# Reading the interface of a minibinder against an Rrf2 family regulator

The starting design is a helical minibinder of 91 residues, modelled against an Rrf2 family transcriptional regulator from Candidatus Collierbacteria (possibly just one domain of it).

Target: MVAVMALFDFTKKADYGLVMLAVLASKGKHKTVSVRELVDGKKLPRAFTAQIGKSLVEAGILGSKEGRGGGYFLIDDPSEVTLRQALTAIEGEIAPVGCVAGSMKTCPLDGNCGHQDLMSTLGTEMARVLEGYSLADLVK

Starting design: MSKKEKRIKELEEVRKKFLEFVEKHGDEKSPARAIVLFIAYQLLIRILKLLGFSDQVESLKSKSKSRTKKYVKEGVISEAQMKKYRKGINQ

The binder's helix 2 makes most of the contacts, lying against the target's Phe8, Phe10, Leu122, Val129 and Tyr133 and forming salt bridges with Asp15 and Glu125. Its helix 1 also reaches the target's Phe8, while helix 4 and the preceding loop meet the target's tail, from Gly132 to Lys140.

Every structure and every shift in binding described here is computed, not measured. Each step changes the template, meaning the best design so far, and is compared with it.

## Step 1: V36G

Is the predicted binding with V36G tighter, looser or the same?

Result: Looser. The binder's Val36, in helix 2, packs against the target's Phe10, whereas the glycine variant cannot be placed with confidence. Glycine removes the greasy side chain and tends to destabilize helices, and either effect could be responsible.

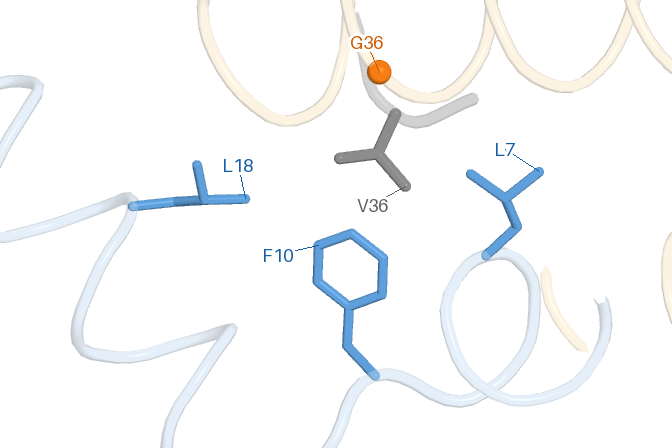
V36G overlaid on the template's pose near the target's Leu7, Phe10 and Leu18, with the old side chain gray, the new residue orange and the target blue. The close-ups each come from a single predicted structure, whose polar contacts are dashed; only those that persist from model to model count as bonds in the text.

## Step 2: R46K and K84H

True or false: R46K with K84H is expected to cost the binder some binding.

Result: True, predicted binding drops. The binder's Arg46 (helix 2) forms a salt bridge with the target's Glu125, close to the like-charged Arg128. Its Lys84 (helix 4) bonds to the target's Gly132 backbone, rests on Tyr133 and pairs with Asp137. Histidine, shorter and mostly neutral, may be a poor substitute, but with no reliable pose neither change can be singled out.

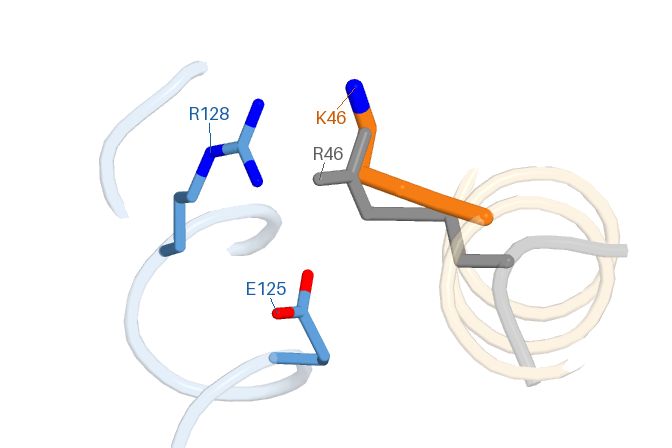
R46K on the template's pose, beside the target's Glu125 and Arg128.

## Step 3: A40S and L50A

By the best estimate, do A40S and L50A strengthen, weaken or preserve binding?

Result: They weaken it, by this estimate. In the binder's helix 2, Ala40 sits against the target's Phe8 and Leu50 grazes Thr121. Both changes reduce hydrophobic surface, which may be why the variant finds no dependable placement.

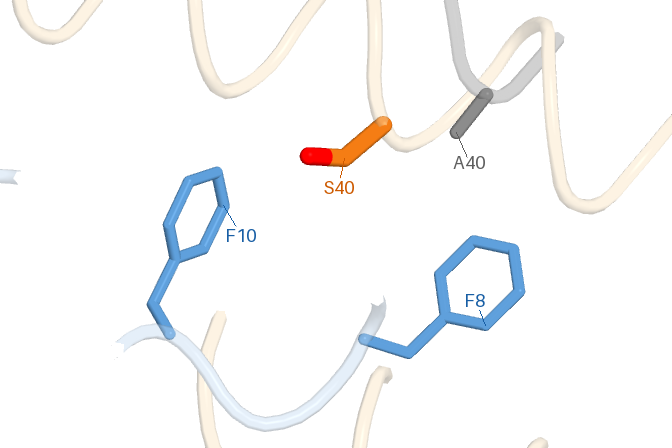
A40S with the target's Phe8 and Phe10.

## Step 4: V36E

Is V36E a good idea or a bad idea for binding?

Result: A bad idea; predicted affinity falls. The contact between the binder's Val36 and the target's Phe10 gives way to an uncertain pose. Glutamate suits helices but is costly to bury, so this result and V36G together suggest that the position needs a nonpolar side chain.

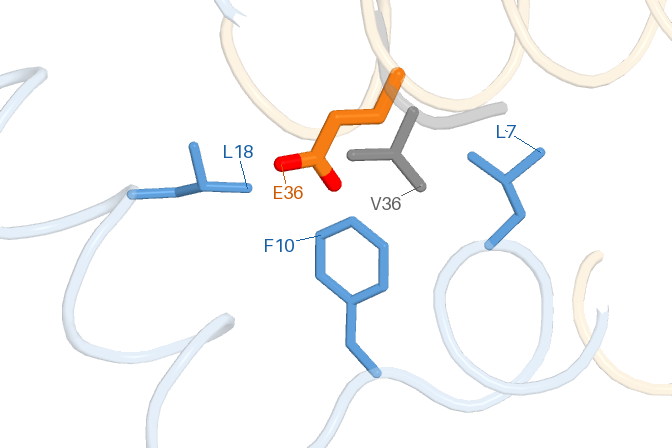
V36E on the template's pose, among the target's Leu7, Phe10 and Leu18.

## Step 5: Q81N

If the Q81N variant were built, would it be expected to outbind the template?

Result: Probably not; it is predicted to fall short. The binder's Gln81, in helix 4, hydrogen bonds to the backbone of the target's Asp137 and Val139 and leans on Lys140. The variant's position is unresolved. Asparagine offers the same amide on a chain one carbon shorter, so reach may be the problem.

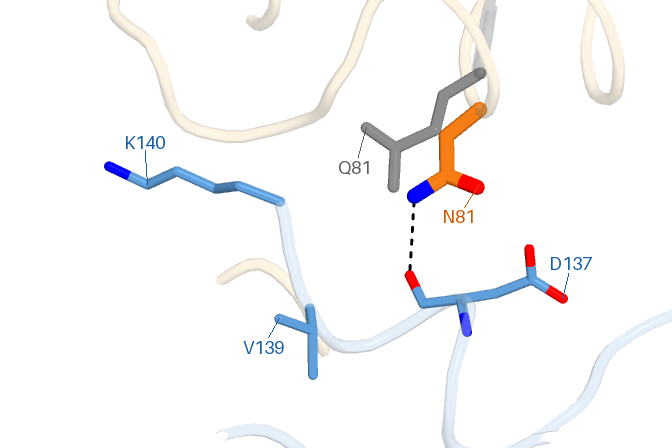
Q81N with the target's Asp137, Val139 and Lys140.

## Step 6: K3L

Should the K3L variant be considered a downgrade from the template?

Result: No, it is a large predicted upgrade and becomes the template. Neither lysine nor leucine at this position, early in the binder's helix 1, holds a lasting contact with the target. Elsewhere, the binder's Lys17 gains packing on the target's Met5, and its Ala32 forms a backbone-to-backbone hydrogen bond with Leu138, while its Val14 leaves Phe8. Leucine may steady helix 1, but the contacts do not explain so large a gain.

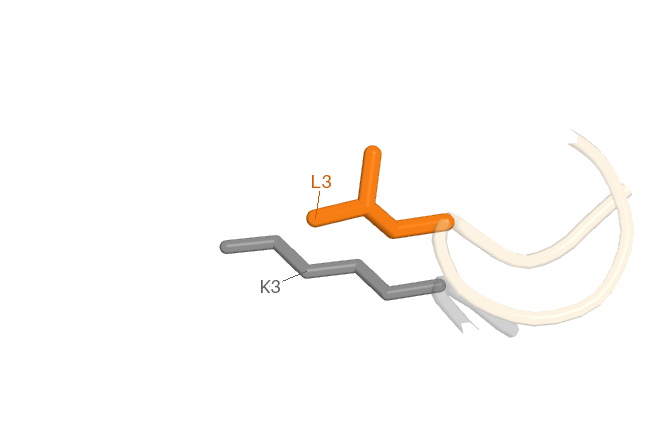
K3L, with no target residue near enough to be drawn.

## Step 7: F21Y and K84Q

What is the verdict on F21Y with K84Q: tighter, looser or the same?

Result: Much looser, in the prediction, with no trustworthy pose. The binder's Phe21 (helix 1) packs on the target's Phe8, and tyrosine adds a hydroxyl to that nonpolar contact. Glutamine lacks the charge that the binder's Lys84 offers the target's Asp137. Either could matter.

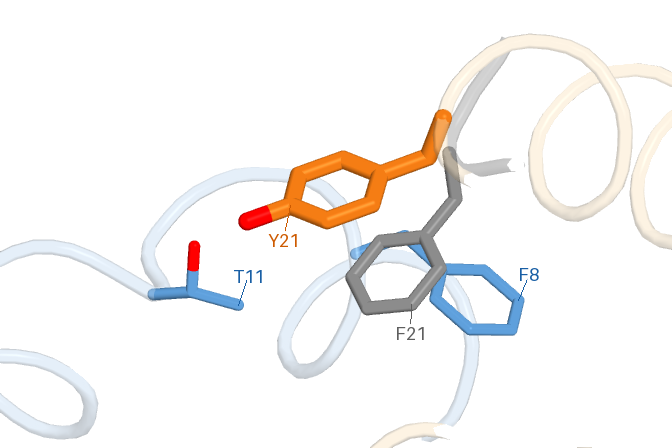
F21Y on the template's pose, near the target's Phe8 and Thr11.

## Step 8: L50T

True or false: L50T is predicted to give up some binding.

Result: True, a great deal of it. The binder's Leu50 only brushes the target's Thr121, yet with threonine the complex is no longer confidently modelled. That slight contact hardly accounts for the loss. Leucine may support helix 2 or supply hydrophobic bulk, which would also fit the earlier pair containing L50A.

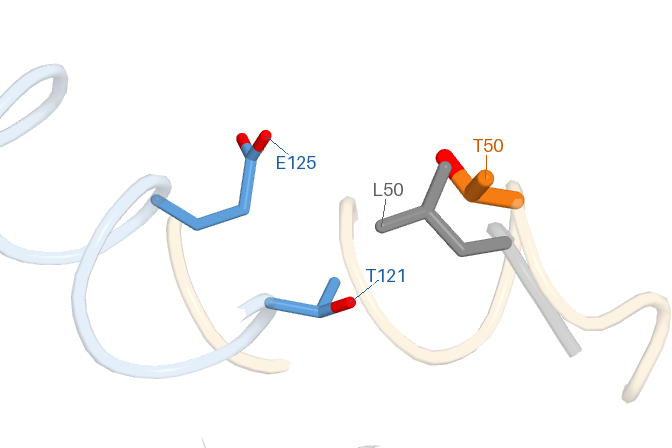
L50T on the template's pose, beside the target's Thr121 and Glu125.

## Step 9: L51F

Is L51F estimated to strengthen, weaken or preserve binding?

Result: It weakens it sharply, by this estimate. The binder's Leu51, in helix 2, makes only glancing contact with the target's Leu118, and the variant has no reliable placement. A rigid ring may crowd its neighbors, though the contacts leave the cause open.

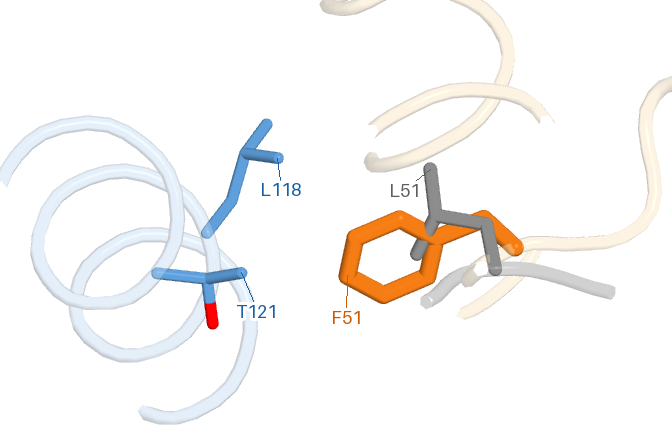
L51F with the target's Leu118 and Thr121.

## Step 10: I77W and Q81E

Are I77W and Q81E together a good idea for binding?

Result: A bad idea; predicted binding drops steeply and the pose is uncertain. The binder's Ile77, in a loop, just reaches the target's Lys140, and tryptophan is far bulkier. Unlike the binder's Gln81, charged glutamate cannot donate hydrogen bonds to the target's backbone at Asp137 and Val139. The two effects cannot be separated.

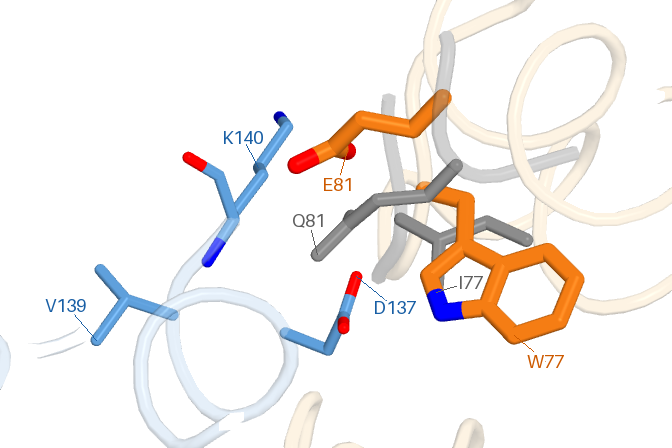
Q81E and I77W on the template's pose, near the target's Asp137, Val139 and Lys140.

## Step 11: G75A

Would a G75A variant be expected to beat the template?

Result: Probably not; it is predicted to fall far short. The binder's Gly75 makes a backbone hydrogen bond to the target's Lys140, and the alanine variant cannot be positioned with any certainty. Glycine permits backbone angles that strain other residues, and this loop may depend on them.

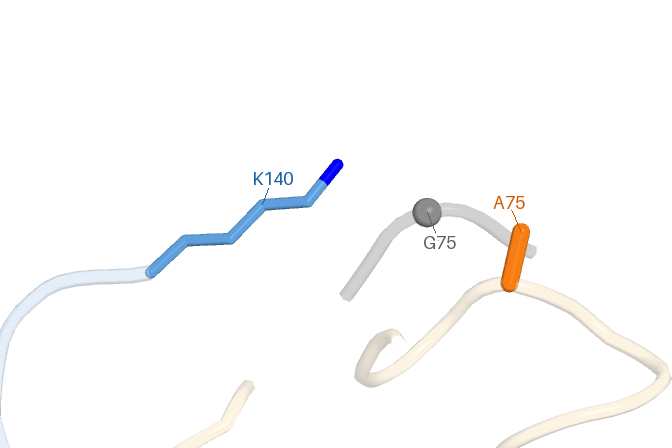
G75A on the template's pose, beside the target's Lys140.

## Step 12: K17R and I39L

Does K17R with I39L count as a downgrade?

Result: Yes, a large predicted downgrade, with no convincing pose. The binder's Lys17 (helix 1) lies on the target's Met5, and its Ile39 (helix 2) nestles among Val129, Leu130 and Tyr133. Both changes keep the chemical class but alter the shape, so fit may matter at one site or both.

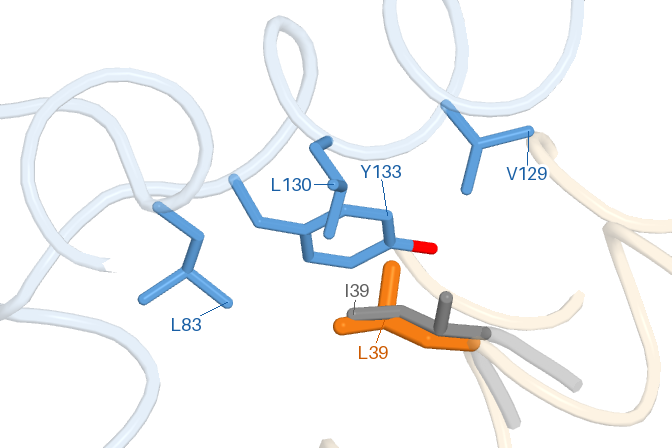
I39L among the target's Leu83, Val129, Leu130 and Tyr133.

## Step 13: K84V

With K84V, is the modelled binding tighter, looser or the same?

Result: Far looser. The binder's Lys84 bonds to the target's Gly132 backbone, packs along Tyr133 and Asp137, and forms a salt bridge with the latter. Valine keeps only a faint touch on Tyr133. The binder's Val36, Ile39 and Leu43 gain packing on the target's Phe8, apparently too little to compensate. A long, positive side chain seems important here, consistent with the pairs containing K84H and K84Q.

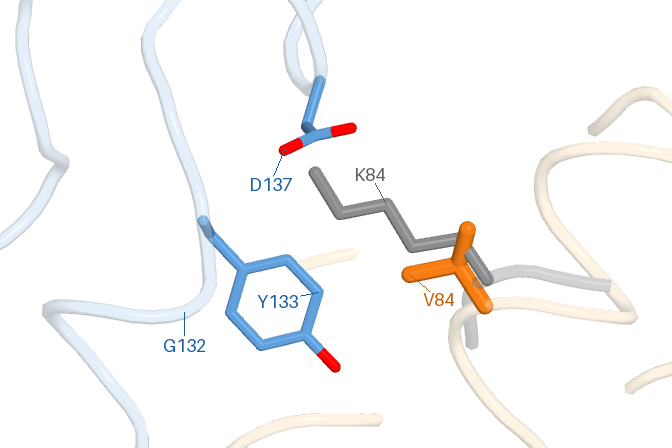
K84V with the target's Gly132, Tyr133 and Asp137.

## Step 14: F21E

True or false: F21E is expected to reduce binding.

Result: True, and the predicted loss is large. The binder's Phe21 meets the target's Phe8 ring to ring, while the glutamate variant yields no credible pose. Added polarity probably suits this patch poorly, a reading that also fits the pair containing F21Y.

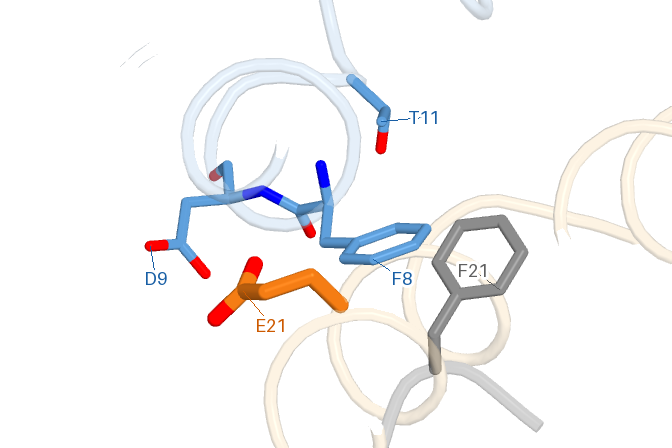
F21E on the template's pose, near the target's Phe8, Asp9 and Thr11.

## Step 15: V14I

Does the estimate have V14I strengthening, weakening or preserving binding?

Result: Roughly preserving it, by this estimate, so the template stays. In helix 1, the binder's Val14 packs on the target's Met1, and isoleucine packs on Val4 instead. The binder's Gln81 also loses its bond to the target's Asp137 backbone. Trading one nonpolar contact for another seems to leave little net difference.

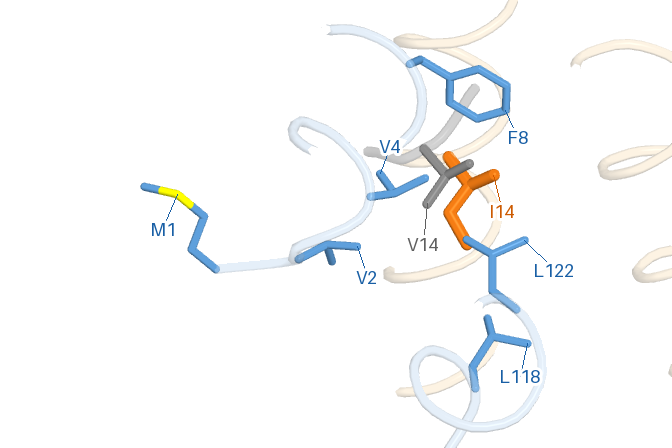
V14I among the target's Met1, Val2, Val4, Phe8, Leu118 and Leu122.

## Step 16: L43I and R46I

Is combining L43I with R46I a good idea or a bad one?

Result: A good idea; predicted affinity rises, and this variant becomes the template. In helix 2, the binder's Leu43 packs on the target's Glu125 and Met126, whereas Ile43 packs on Phe8 and Met126. The binder's Arg46 has a salt bridge to Glu125 and rests on Val129, whereas Ile46 simply packs against Glu125.

The pose shifts as well. The binder's Arg7 gains packing on the target's Asp117 and Met119 and a salt bridge with Asp117, while its Tyr85 slips back from Tyr133. The new seating may more than repay the lost salt bridge, but neither change can take the credit alone.

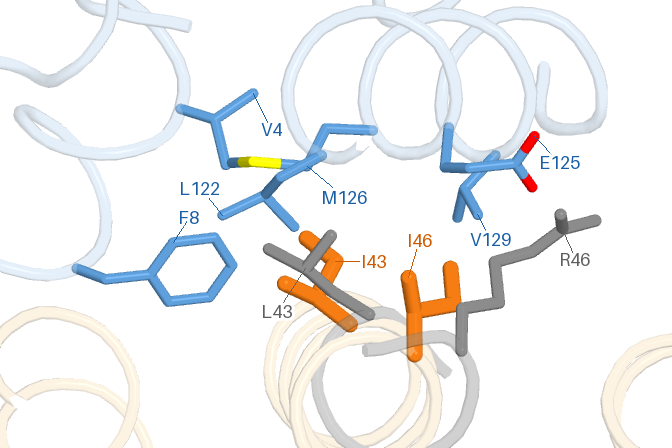
L43I and R46I with the target's Val4, Phe8, Leu122, Glu125, Met126 and Val129.

## Step 17: F18V and A40W

Would a variant with F18V and A40W be expected to outbind the template?

Result: Probably not; it is predicted to bind less well. The binder's Phe18 (helix 1) covers the target's Met5 and Phe8, but valine keeps only Met5. At binder position 40, alanine touches Phe8 and tryptophan reaches both. The binder's Arg7 also stops packing on the target's Asp117. Moving the large ring between helices preserves the partners but perhaps not the fit.

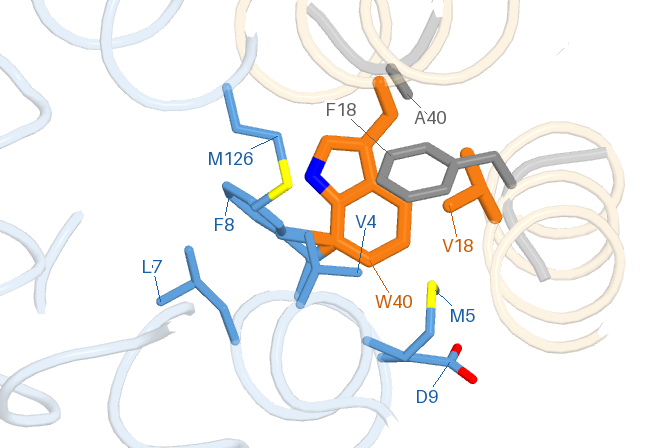
A40W and F18V with the target's Val4, Met5, Leu7, Phe8, Asp9 and Met126.

## Step 18: Y85W

Should Y85W be regarded as a downgrade?

Result: Yes, a large one in the prediction. The binder's Tyr85, in helix 4, only skims the target's Tyr133. Tryptophan packs on and hydrogen bonds to both Tyr133 and Asp137. The pose moves, and the binder's Glu13, Val14 and Val36 gain the target's Met5, Val4 and Phe10, respectively. However, the binder's Arg7 loses its hold on Asp117 and Met119, salt bridge included. The local gains may come at the price of a poorer overall seating.

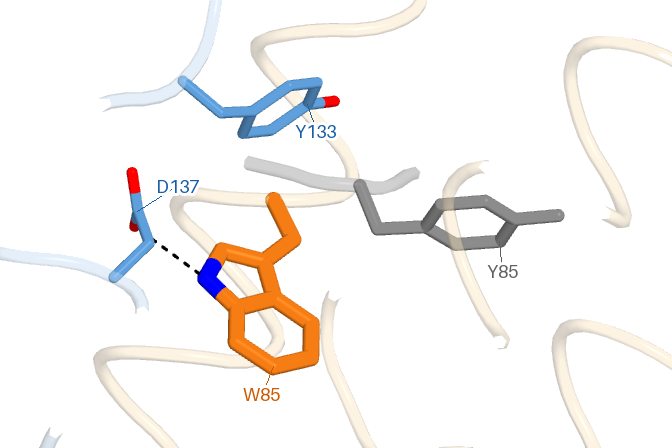
Y85W with the target's Tyr133 and Asp137.

## Step 19: K6R and Y85L

For K6R with Y85L, is the predicted binding tighter, looser or the same?

Result: Much looser, and the pose is in doubt. The binder's Lys6 (helix 1) and Tyr85 have only marginal contact with the target's Pro108 and Tyr133, respectively, so the contacts do not explain the drop. Tyr85 may help shape the binder itself, though K6R could also be responsible.

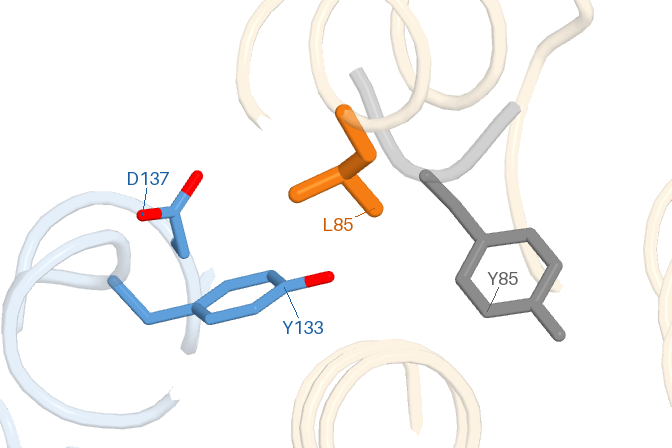
Y85L on the template's pose, near the target's Tyr133 and Asp137.

## What this target wants from a binder

The best design overall comes from step 16 and carries K3L, L43I and R46I. It is predicted to bind far better than the start, with a confidently modelled interface.

Final design: MSLKEKRIKELEEVRKKFLEFVEKHGDEKSPARAIVLFIAYQILIIILKLLGFSDQVESLKSKSKSRTKKYVKEGVISEAQMKKYRKGINQ

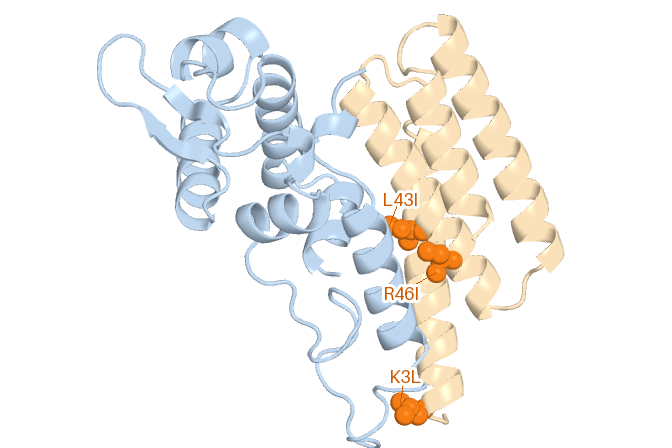
The whole final complex, with the target pale blue, the binder pale orange and the side chains that differ from the start as orange spheres.

The predictions favor a close-fitting nonpolar face. The binder's Phe18, Phe21, Val36, Ala40 and Ile43 surround the target's Phe8. Its Ile39 meets Val129, Leu130 and Tyr133, while its Ile47 and Leu50 cover Leu122. Isoleucines at binder positions 43 and 46 are favored as a pair, and position 14 accepts valine or isoleucine. Leucine is favored at position 3, although it lies outside the interface.

Around that face, the predictions favor polar groups with the right reach. The binder's Gly75 and Gln81 hydrogen bond to the target's tail, and its long, positive Lys84 pairs with Asp137. The binder's Arg7, Lys17 and Arg33 form salt bridges with the target's Asp117, Asp9 and Asp15, though none is tested alone.

The same predictions argue against negative charge at binder positions 21 and 36, glycine at 36, alanine at 75, and shorter side chains at 50, 81 and 84. They also disfavor larger rings at 51 and 85, where even added contacts, as with Trp85, can accompany weaker predicted binding.